# Reading a minibinder interface on a Legionella Notch-like protein

Target, a neurogenic locus notch like protein from Legionella (possibly one domain of it): MHHQTLAIFIFMAFSTVTSAQCIQDQYGEVVCGKGACLTDSNLKVVCSPYKNGECEKDSYGKVICGPGQCLRNRDGSVVCSTYPEGGCAKDQYGEVVCGAGECVKDRNGMVVCGGEGESCELNSYGEVKCGK

Starting binder, 64 residues: DIYERLYRELYASMSRSERWRFRRQVRRMYKQLLSLVELKGEAGLSPEQLEAYAMYKAFHRAAQ

A model of the two together, with the target as the first chain:
């Protein structure tokens, strides 16, 4: 009981001290966006214009953002889920597959994605099971 | 590792929806802190930022 309360407090305290929507720029100024922020190869802060959206850097260091999770594809480009809070994962070949919910690679190396609002887990047989 | 143990304790206490939200939070925080480290180096971070980086790096690793 005390461990759960303390652990939740620590998690919340770190979230309030550092925020995924705010980052300090090269001049020491705090820059905040609707979604997550990253610093590009020119030391400029770029933030997702989507609420709770995410970003990723491509192979040239350019920041690309979308409404959901973003991953760098094996060709160096960035692929983002087009669904708010949607997930992405890489298949066995390194190709990015995105969906409306969480995405997980199954035992065959194939990406399976849940529907909107769903999370996904592997069962003991390596099958992806999704739900709320 | 103290942070890996903390991650497992937090995760075990969470519902399915809380775990998904937590994994997204860890991903976003780690990417941001890593970006800051790339900009300033670890030496350029405050003690609080360094502690957060160490924790979210361990959380990110444990979530894999």
């Amino acid at each position: 009981m005390h461990h759960q309360t303390l652990a939740i407090f620590i998690f919340m305290a770190f979230s309030t001290v550092t925020s995924a929507q705010c980052i300090q720029d090269q001049y020491g100024e705090v820059v905040c966006g609707k979604g997550a922020c990253l610093t590009d190869s020119n030391l400029k802060v770029v933030c997702s214009p989507y609420k709770n959206g995410e970003c990723e850097k491509d192979s040239y260091g350019k920041v690309i953002c979308g409404p959901g999770q973003c991953l760098r594809n094996r060709d160096g480009s960035v692929v983002c889920s087009t669904y708010p809070e949607g997930g992405c994962a890489k298949d066995q070949y390194g190709e990015v597959v995105c969906g409306a919910g969480e995405c997980v690679k199954d035992r065959n190396g194939m990406v399976v994605c849940g529907g909107e609002g769903e999370s996904c887990e592997l069962n003991s047989y390596g099958e992806v099971k999704c739900g709320k | 590792d103290i942070y890996e143990r903390l991650y497992r304790e937090l995760y075990a206490s969470m519902s399915r929806s809380e775990r998904w939200r937590f994994r997204r939070q860890v991903r976003r925080m780690y990417k941001q802190l890593l970006s800051l480290v790339e900009l300033k180096g670890e030496a350029g971070l405050s003690p609080e930022q360094l502690e957060a980086y160490a924790m979210y790096k361990a959380f990110h690793r444990a979530a894999q």

The binder's second helix lies across the target's cysteine-rich strands and loops, facing acidic residues such as target Glu54, Glu56, Glu85 and Glu102. Its first and third helices touch the target's hydrophobic N-terminal stretch.

All structures and outcomes here are computed predictions, not laboratory measurements. Each mutant is compared with the parent sequence, the best design up to that point. Residues belong to the binder unless marked as the target's.

## Trp20Asn

Problem: What happens when a large aromatic residue in helix 2 becomes small and polar?

Solution: The mutant comes out behind in the prediction. Trp20 rests against target Glu102 and Ser119, while asparagine reaches only the serine, and the binder shifts. The broad ring probably supplies surface that a short amide cannot.

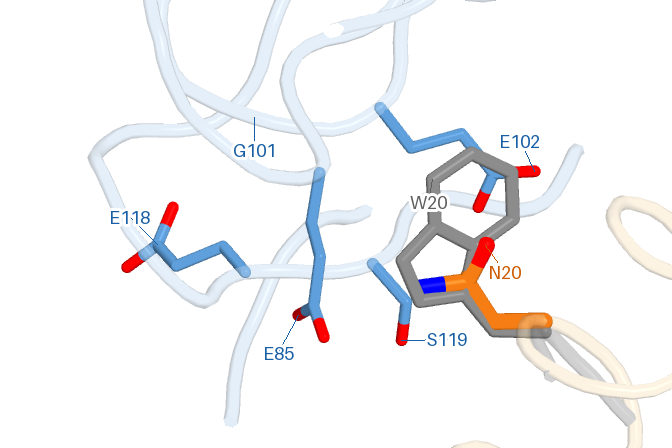
Trp20Asn near target Glu85, Glu102 and Ser119, with the old side chain gray, the new one orange and target residues blue. The close-ups each come from a single predicted structure, whose polar contacts are dashed; some don't hold up in repeat predictions, and the text doesn't count them.

## Arg23His/Glu51Ala

Problem: How does the binder fare with these two charged side chains exchanged?

Solution: The prediction puts it behind. Arg23 forms a salt bridge with target Glu102, which the shorter, mostly neutral histidine only grazes. Ala51 gives up the glutamate's contact with target Phe14. Either loss could be responsible.

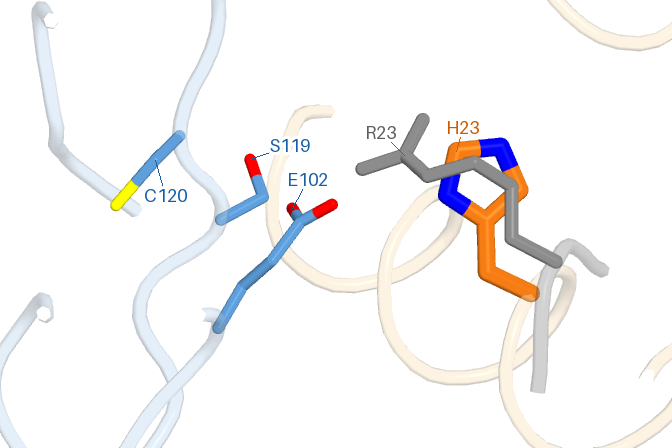
Arg23His beside target Glu102, Ser119 and Cys120.

## Lys31Glu/Met55Gly

Problem: What follows a charge reversal in helix 2 and a glycine in helix 3?

Solution: This mutant falls behind. Lys31 hydrogen-bonds to the backbone of target Cys55 and Cys70 and pairs with target Glu56. Glutamate loses all this and sits near the like charge of target Glu54. Repulsion is plausible, but Gly55 also drops the methionine's contact with target Phe14, and the binder moves.

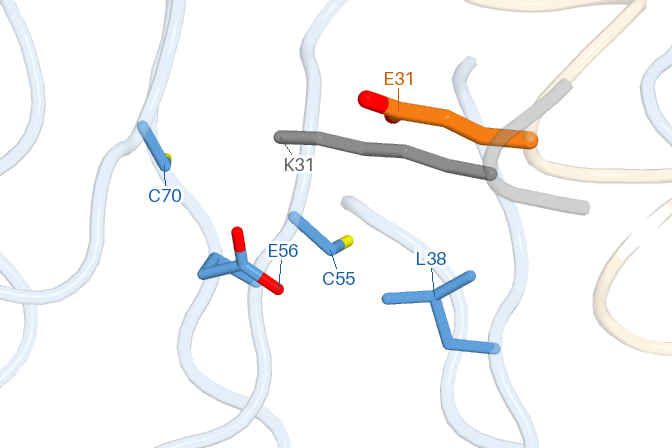
Lys31Glu among target Cys55, Glu56 and Cys70.

## Leu6Val

Problem: Does the size of this hydrophobic residue in helix 1 matter?

Solution: The two come out level, so the parent sequence stays. Valine touches target Ala7 just as leucine does, suggesting that either serves.

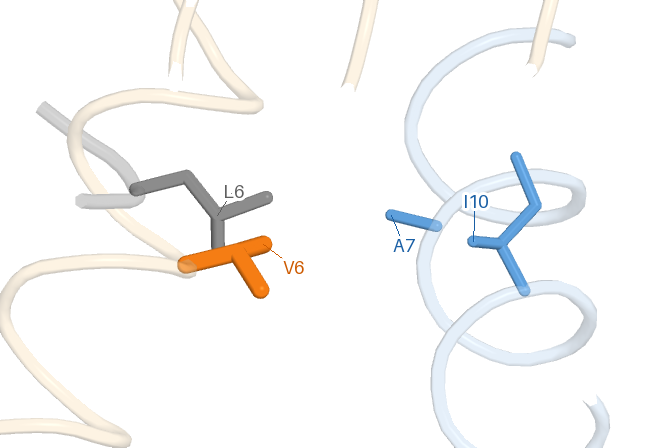
Leu6Val near target Ala7 and Ile10.

## Lys31Arg/Glu38Asp

Problem: What do two replacements that preserve charge do to helix 2?

Solution: They leave the mutant behind. Arg31 keeps the salt bridge to target Glu56 but lacks lysine's backbone hydrogen bonds. Asp38, one carbon shorter than glutamate, no longer pairs with target Lys57. Geometry seems to matter beyond charge, at one position or both.

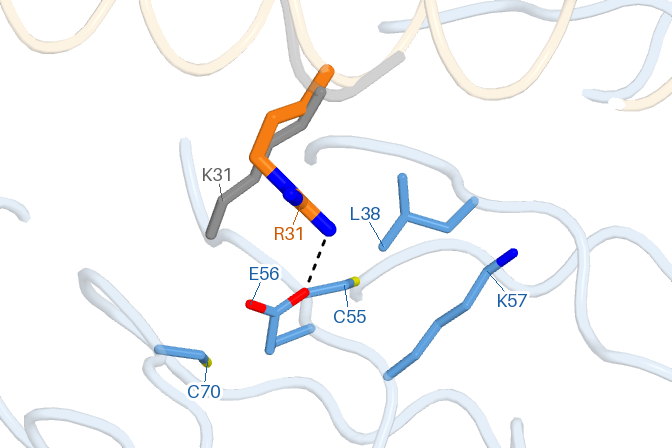
Lys31Arg with target Cys55, Glu56, Lys57 and Cys70.

## Gln25Arg

Problem: How does an added positive charge midway along helix 2 fare?

Solution: The prediction is essentially unchanged, and the parent sequence stands. Gln25 touches target Phe11 and hydrogen-bonds to target Ser15, whereas arginine finds no lasting partner. Those contacts apparently count for little.

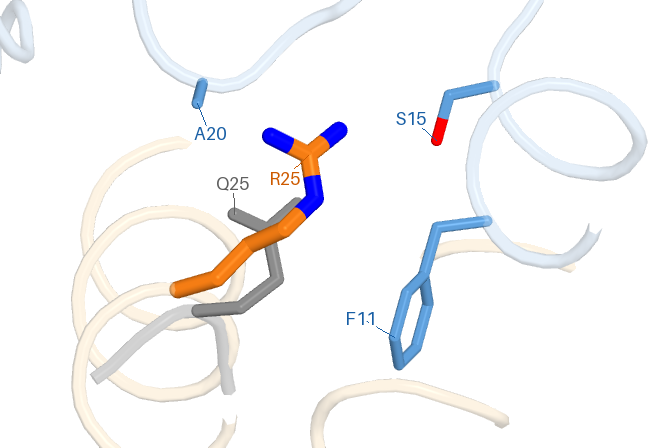
Gln25Arg near target Phe11, Ser15 and Ala20.

## Ser35His

Problem: What happens when a ring takes the place of this hydroxyl?

Solution: Histidine comes out behind. It lies against target Leu38 and Lys57 but loses serine's hydrogen bond to the backbone of target Thr39. The binder shifts and Glu38 separates from target Lys57, so the ring may be too bulky here.

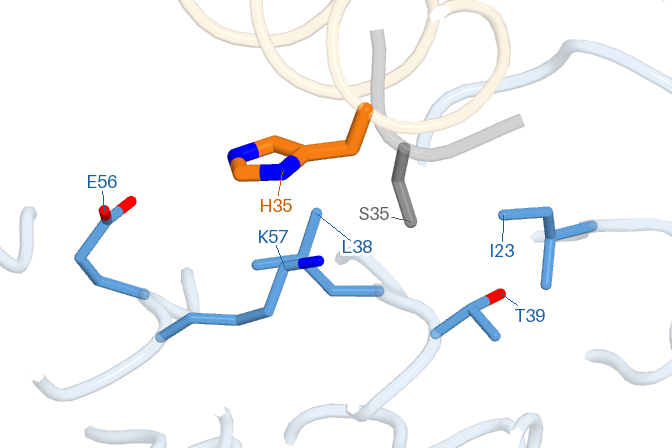
Ser35His beside target Leu38, Thr39 and Lys57.

## Arg16Gly

Problem: What is the effect of removing the side chain near the start of helix 2?

Solution: The mutant comes out ahead and becomes the parent sequence. Arg16 hydrogen-bonds to target Ser119, Lys129 and Gly131, while glycine uses its own backbone to bond with target Ser119 and Lys132. As the binder shifts, Tyr11 and Arg19 engage target Glu121, and Trp20 bonds to the backbone of target Glu85. Lys31 loses its bond to target Cys70, but the closer backbone approach may outweigh that.

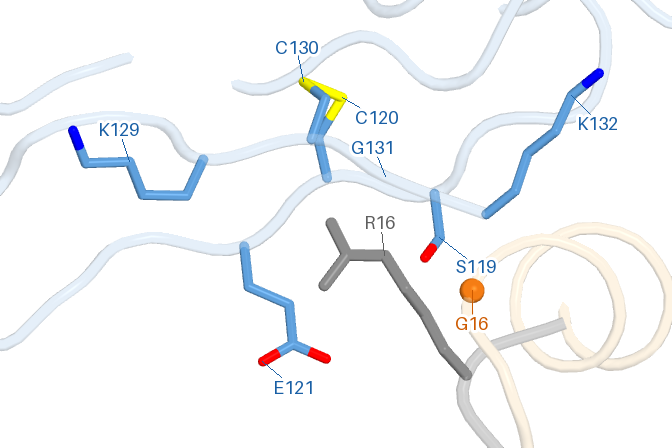
Arg16Gly near target Ser119, Glu121, Gly131 and Lys132.

## Ser17Asn

Problem: How does an amide compare with a hydroxyl at the next position?

Solution: Asparagine ends up behind. Ser17 sits against target Lys132 and shares a backbone hydrogen bond with it, but Asn17 only brushes that residue and target Gly117 and Gly131. The smaller side chain probably fits better.

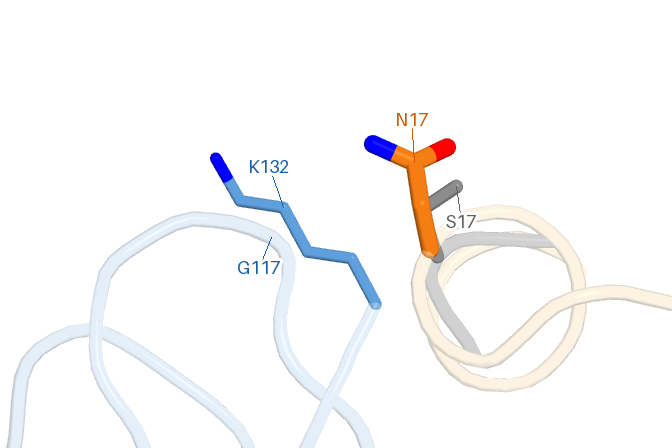
Ser17Asn beside target Gly117 and Lys132.

## Gln25Lys

Problem: What does lysine do at position 25?

Solution: It draws level and is not adopted. In the current arrangement, neither glutamine nor lysine holds a contact with the target.

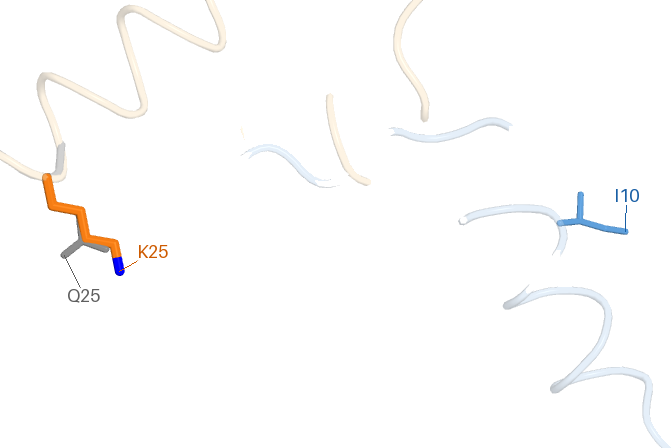
Gln25Lys near target Ile10.

## Gln25Asn

Problem: And a shorter amide in the same place?

Solution: Again the prediction hardly moves, and Gln25 stays. Asparagine merely skims target Ala20, consistent with a position that tolerates various polar residues.

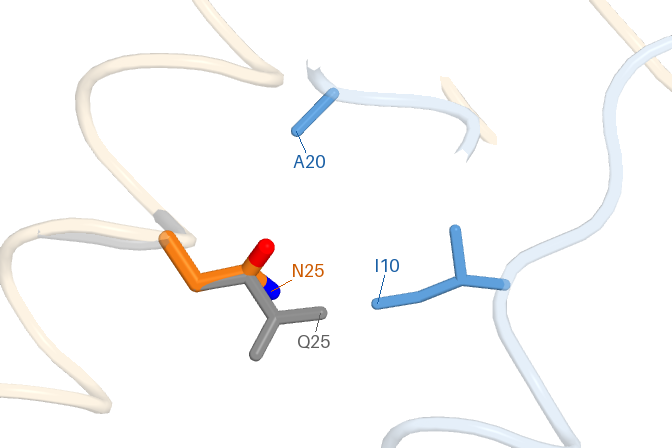
Gln25Asn near target Ile10 and Ala20.

## Ser17Asn/Tyr56Phe

Problem: How does Asn17 fare when helix 3 also loses a hydroxyl?

Solution: The pair comes out behind. Phe56 touches target Phe14 as tyrosine does. Asn17 keeps the backbone bond to target Lys132 this time, but again lacks serine's snug packing. Since it also trails alone, it is the likelier cause.

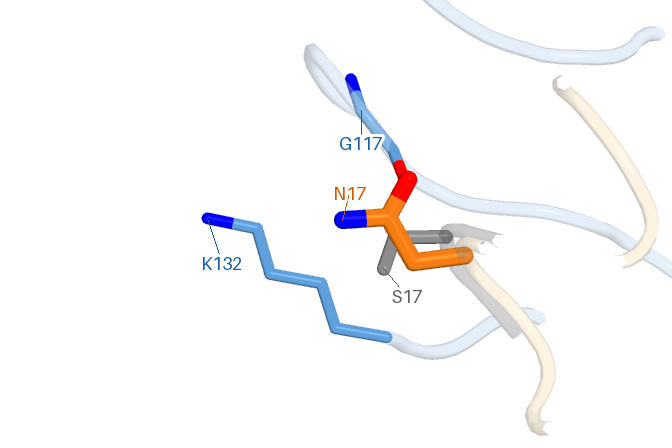
Ser17Asn with target Gly117 and Lys132.

## Arg23Lys

Problem: Does it matter which basic residue faces target Glu102?

Solution: Lysine moves ahead in the prediction and is carried forward. It keeps the salt bridge and also packs against that glutamate, which suggests a closer fit for the slimmer side chain.

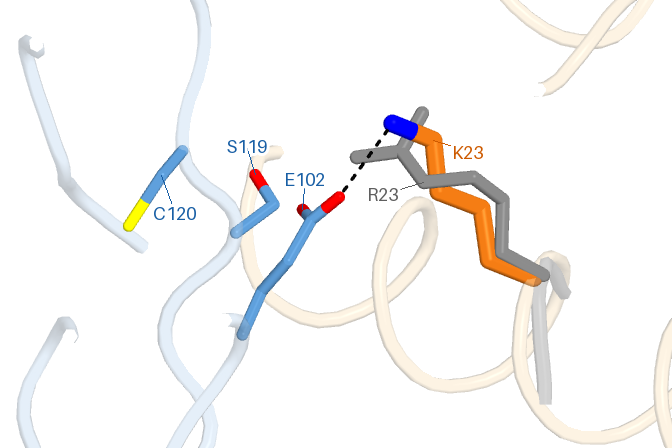
Arg23Lys beside target Glu102, Ser119 and Cys120.

## Met55Pro/Tyr56Phe

Problem: What comes of placing proline and phenylalanine together in helix 3?

Solution: This mutant comes out ahead, and both replacements join the parent sequence. The two positions let go of target Ile10 and Phe14. In helix 2, Lys31 regains the backbone of target Cys70, Gln32 meets target Ile23, and Ser35 bonds to target Lys57, though Gln32 leaves target Cys22 and Leu39 leaves target Gln26. Proline tends to disrupt helices and may alter how the binder sits, but neither replacement is tested alone.

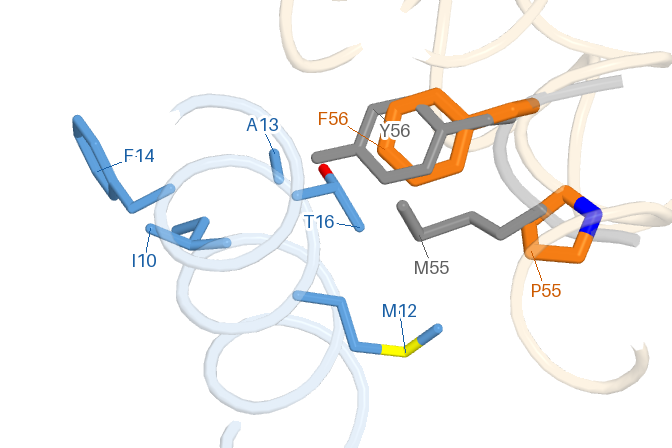
Met55Pro/Tyr56Phe near target Ile10 and Phe14.

## Gln25Trp/Lys31Met

Problem: How do two hydrophobic replacements in helix 2 fare?

Solution: The prediction places them behind. Trp25 adds packing on target Ile10, Ala13, Phe14 and Val17. Met31, however, has no amino group to sustain lysine's hydrogen bonds and salt bridge. The binder shifts, and Leu36 leaves target Ile23 and Thr39. Losing Lys31 is a plausible cause, although tryptophan may contribute.

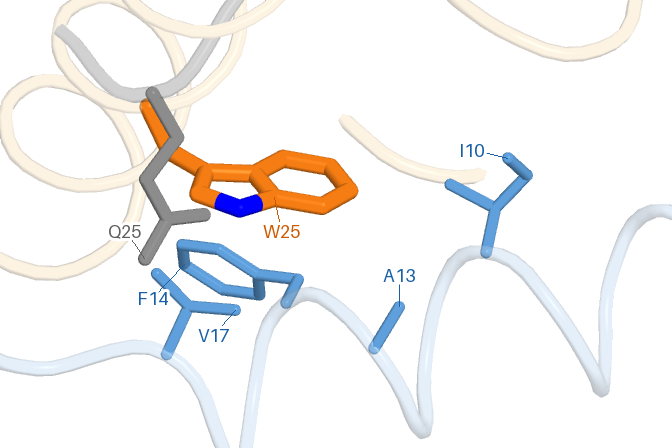
Gln25Trp with target Ile10, Ala13, Phe14 and Val17.

## Leu6Ala/Gly16Ser

Problem: What results from shrinking position 6 while enlarging position 16?

Solution: The mutant trails the parent sequence. Leu6 has no stable contact by now, and alanine only grazes target Ile10. Ser16 adds hydrogen bonds to target Ser119 and Gly131, but positions 16 and 17 both lose their backbone bonds to target Lys132. A side chain at 16 may obstruct that pairing, though Ala6 could also weaken the binder's fold.

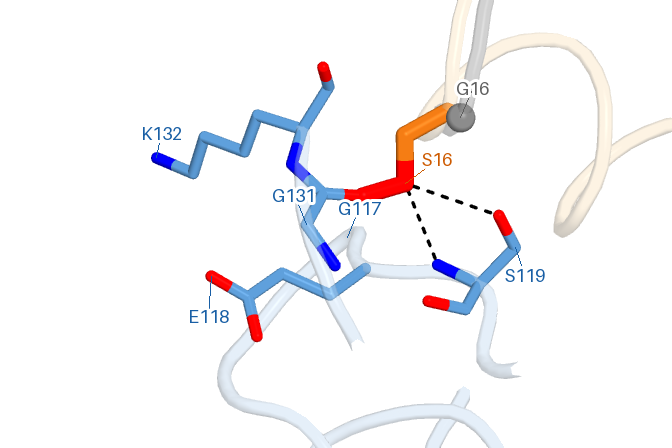
Gly16Ser among target Ser119, Gly131 and Lys132.

## Gln32Lys

Problem: What happens when this amide in helix 2 becomes an amine?

Solution: Lysine comes out behind. Gln32 bonds to the backbone of target Ala20 and Cys37 and rests on target Ile23. Lys32 instead reaches target Val17 and Cys22, and the shifted binder loses contacts at Lys31, Ser35 and Leu36. Glutamine, able both to donate and to accept hydrogen bonds, seems better suited to holding the helix in place.

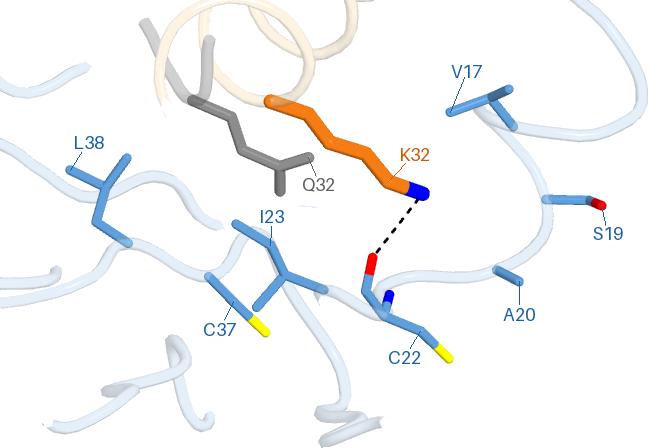
Gln32Lys near target Val17, Ala20, Cys22, Ile23 and Cys37.

## Arg28Met/Lys31Glu

Problem: How does the binder respond when two basic residues become neutral and acidic?

Solution: It comes out far behind. Arg28 lies against target Ala36 and Glu54, and methionine keeps the latter while trading the alanine for target Gln21. Glu31 again forfeits lysine's bonds and approaches target Glu54. The binder moves, loosening Leu36 and Leu39. Making this face more negative probably conflicts with the acidic patch, though each replacement's share is unknown.

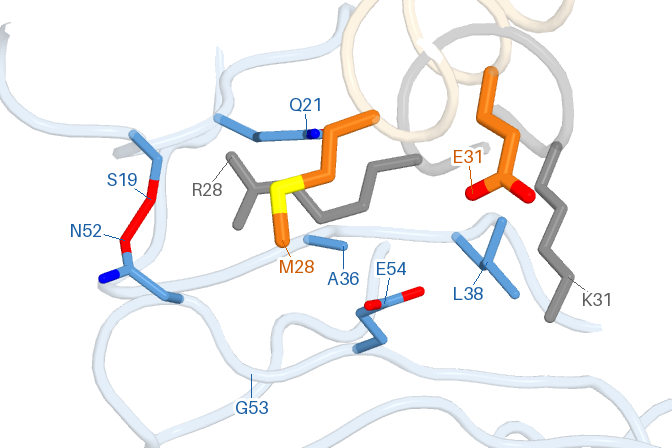
Arg28Met/Lys31Glu near target Gln21, Ala36 and Glu54.

## The resulting design

The best design carries Arg16Gly/Arg23Lys/Met55Pro/Tyr56Phe and comes out far ahead of the start, with a confidently predicted interface.

Final sequence: DIYERLYRELYASMSGSERWRFKRQVRRMYKQLLSLVELKGEAGLSPEQLEAYAPFKAFHRAAQ

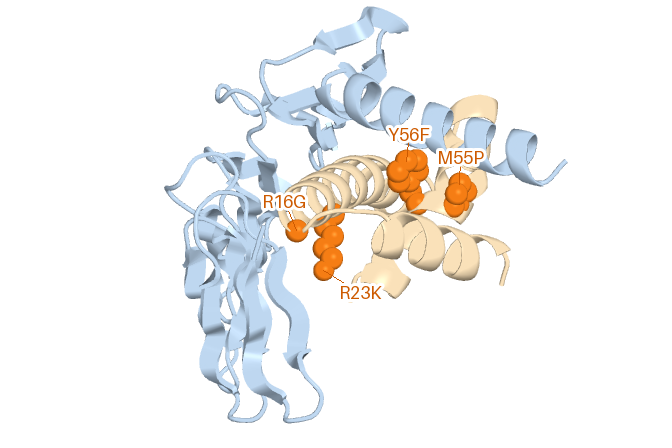
The final complex, with the target pale blue, the binder pale orange and side chains that differ from the start as orange spheres.

## What this target wants

The predictions favor an interface carried by helix 2, with basic side chains facing the target's glutamates: Arg19 at Glu121, Lys23 at Glu102, Arg24 at Glu85, Arg27 and Arg28 at Glu54, and Lys31 at Glu56. Lys31 also bonds to the target backbone, and every mutant replacing it falls behind, although each carries a second replacement.

Near the target's C-terminus, they favor glycine at 16, serine at 17 and a broad tryptophan at 20. Farther along, the favored design has Gln32 and a small Ser35 for backbone hydrogen bonds, Glu38 reaching target Lys57, and Leu36 and Leu39 for packing. Position 25 accepts several polar residues, and contact with the target's hydrophobic N-terminal stretch appears dispensable.

The predictions argue against acidic residues facing target Glu54, extra bulk at 16, 17 or 35, a small residue at 20, and lysine at 32.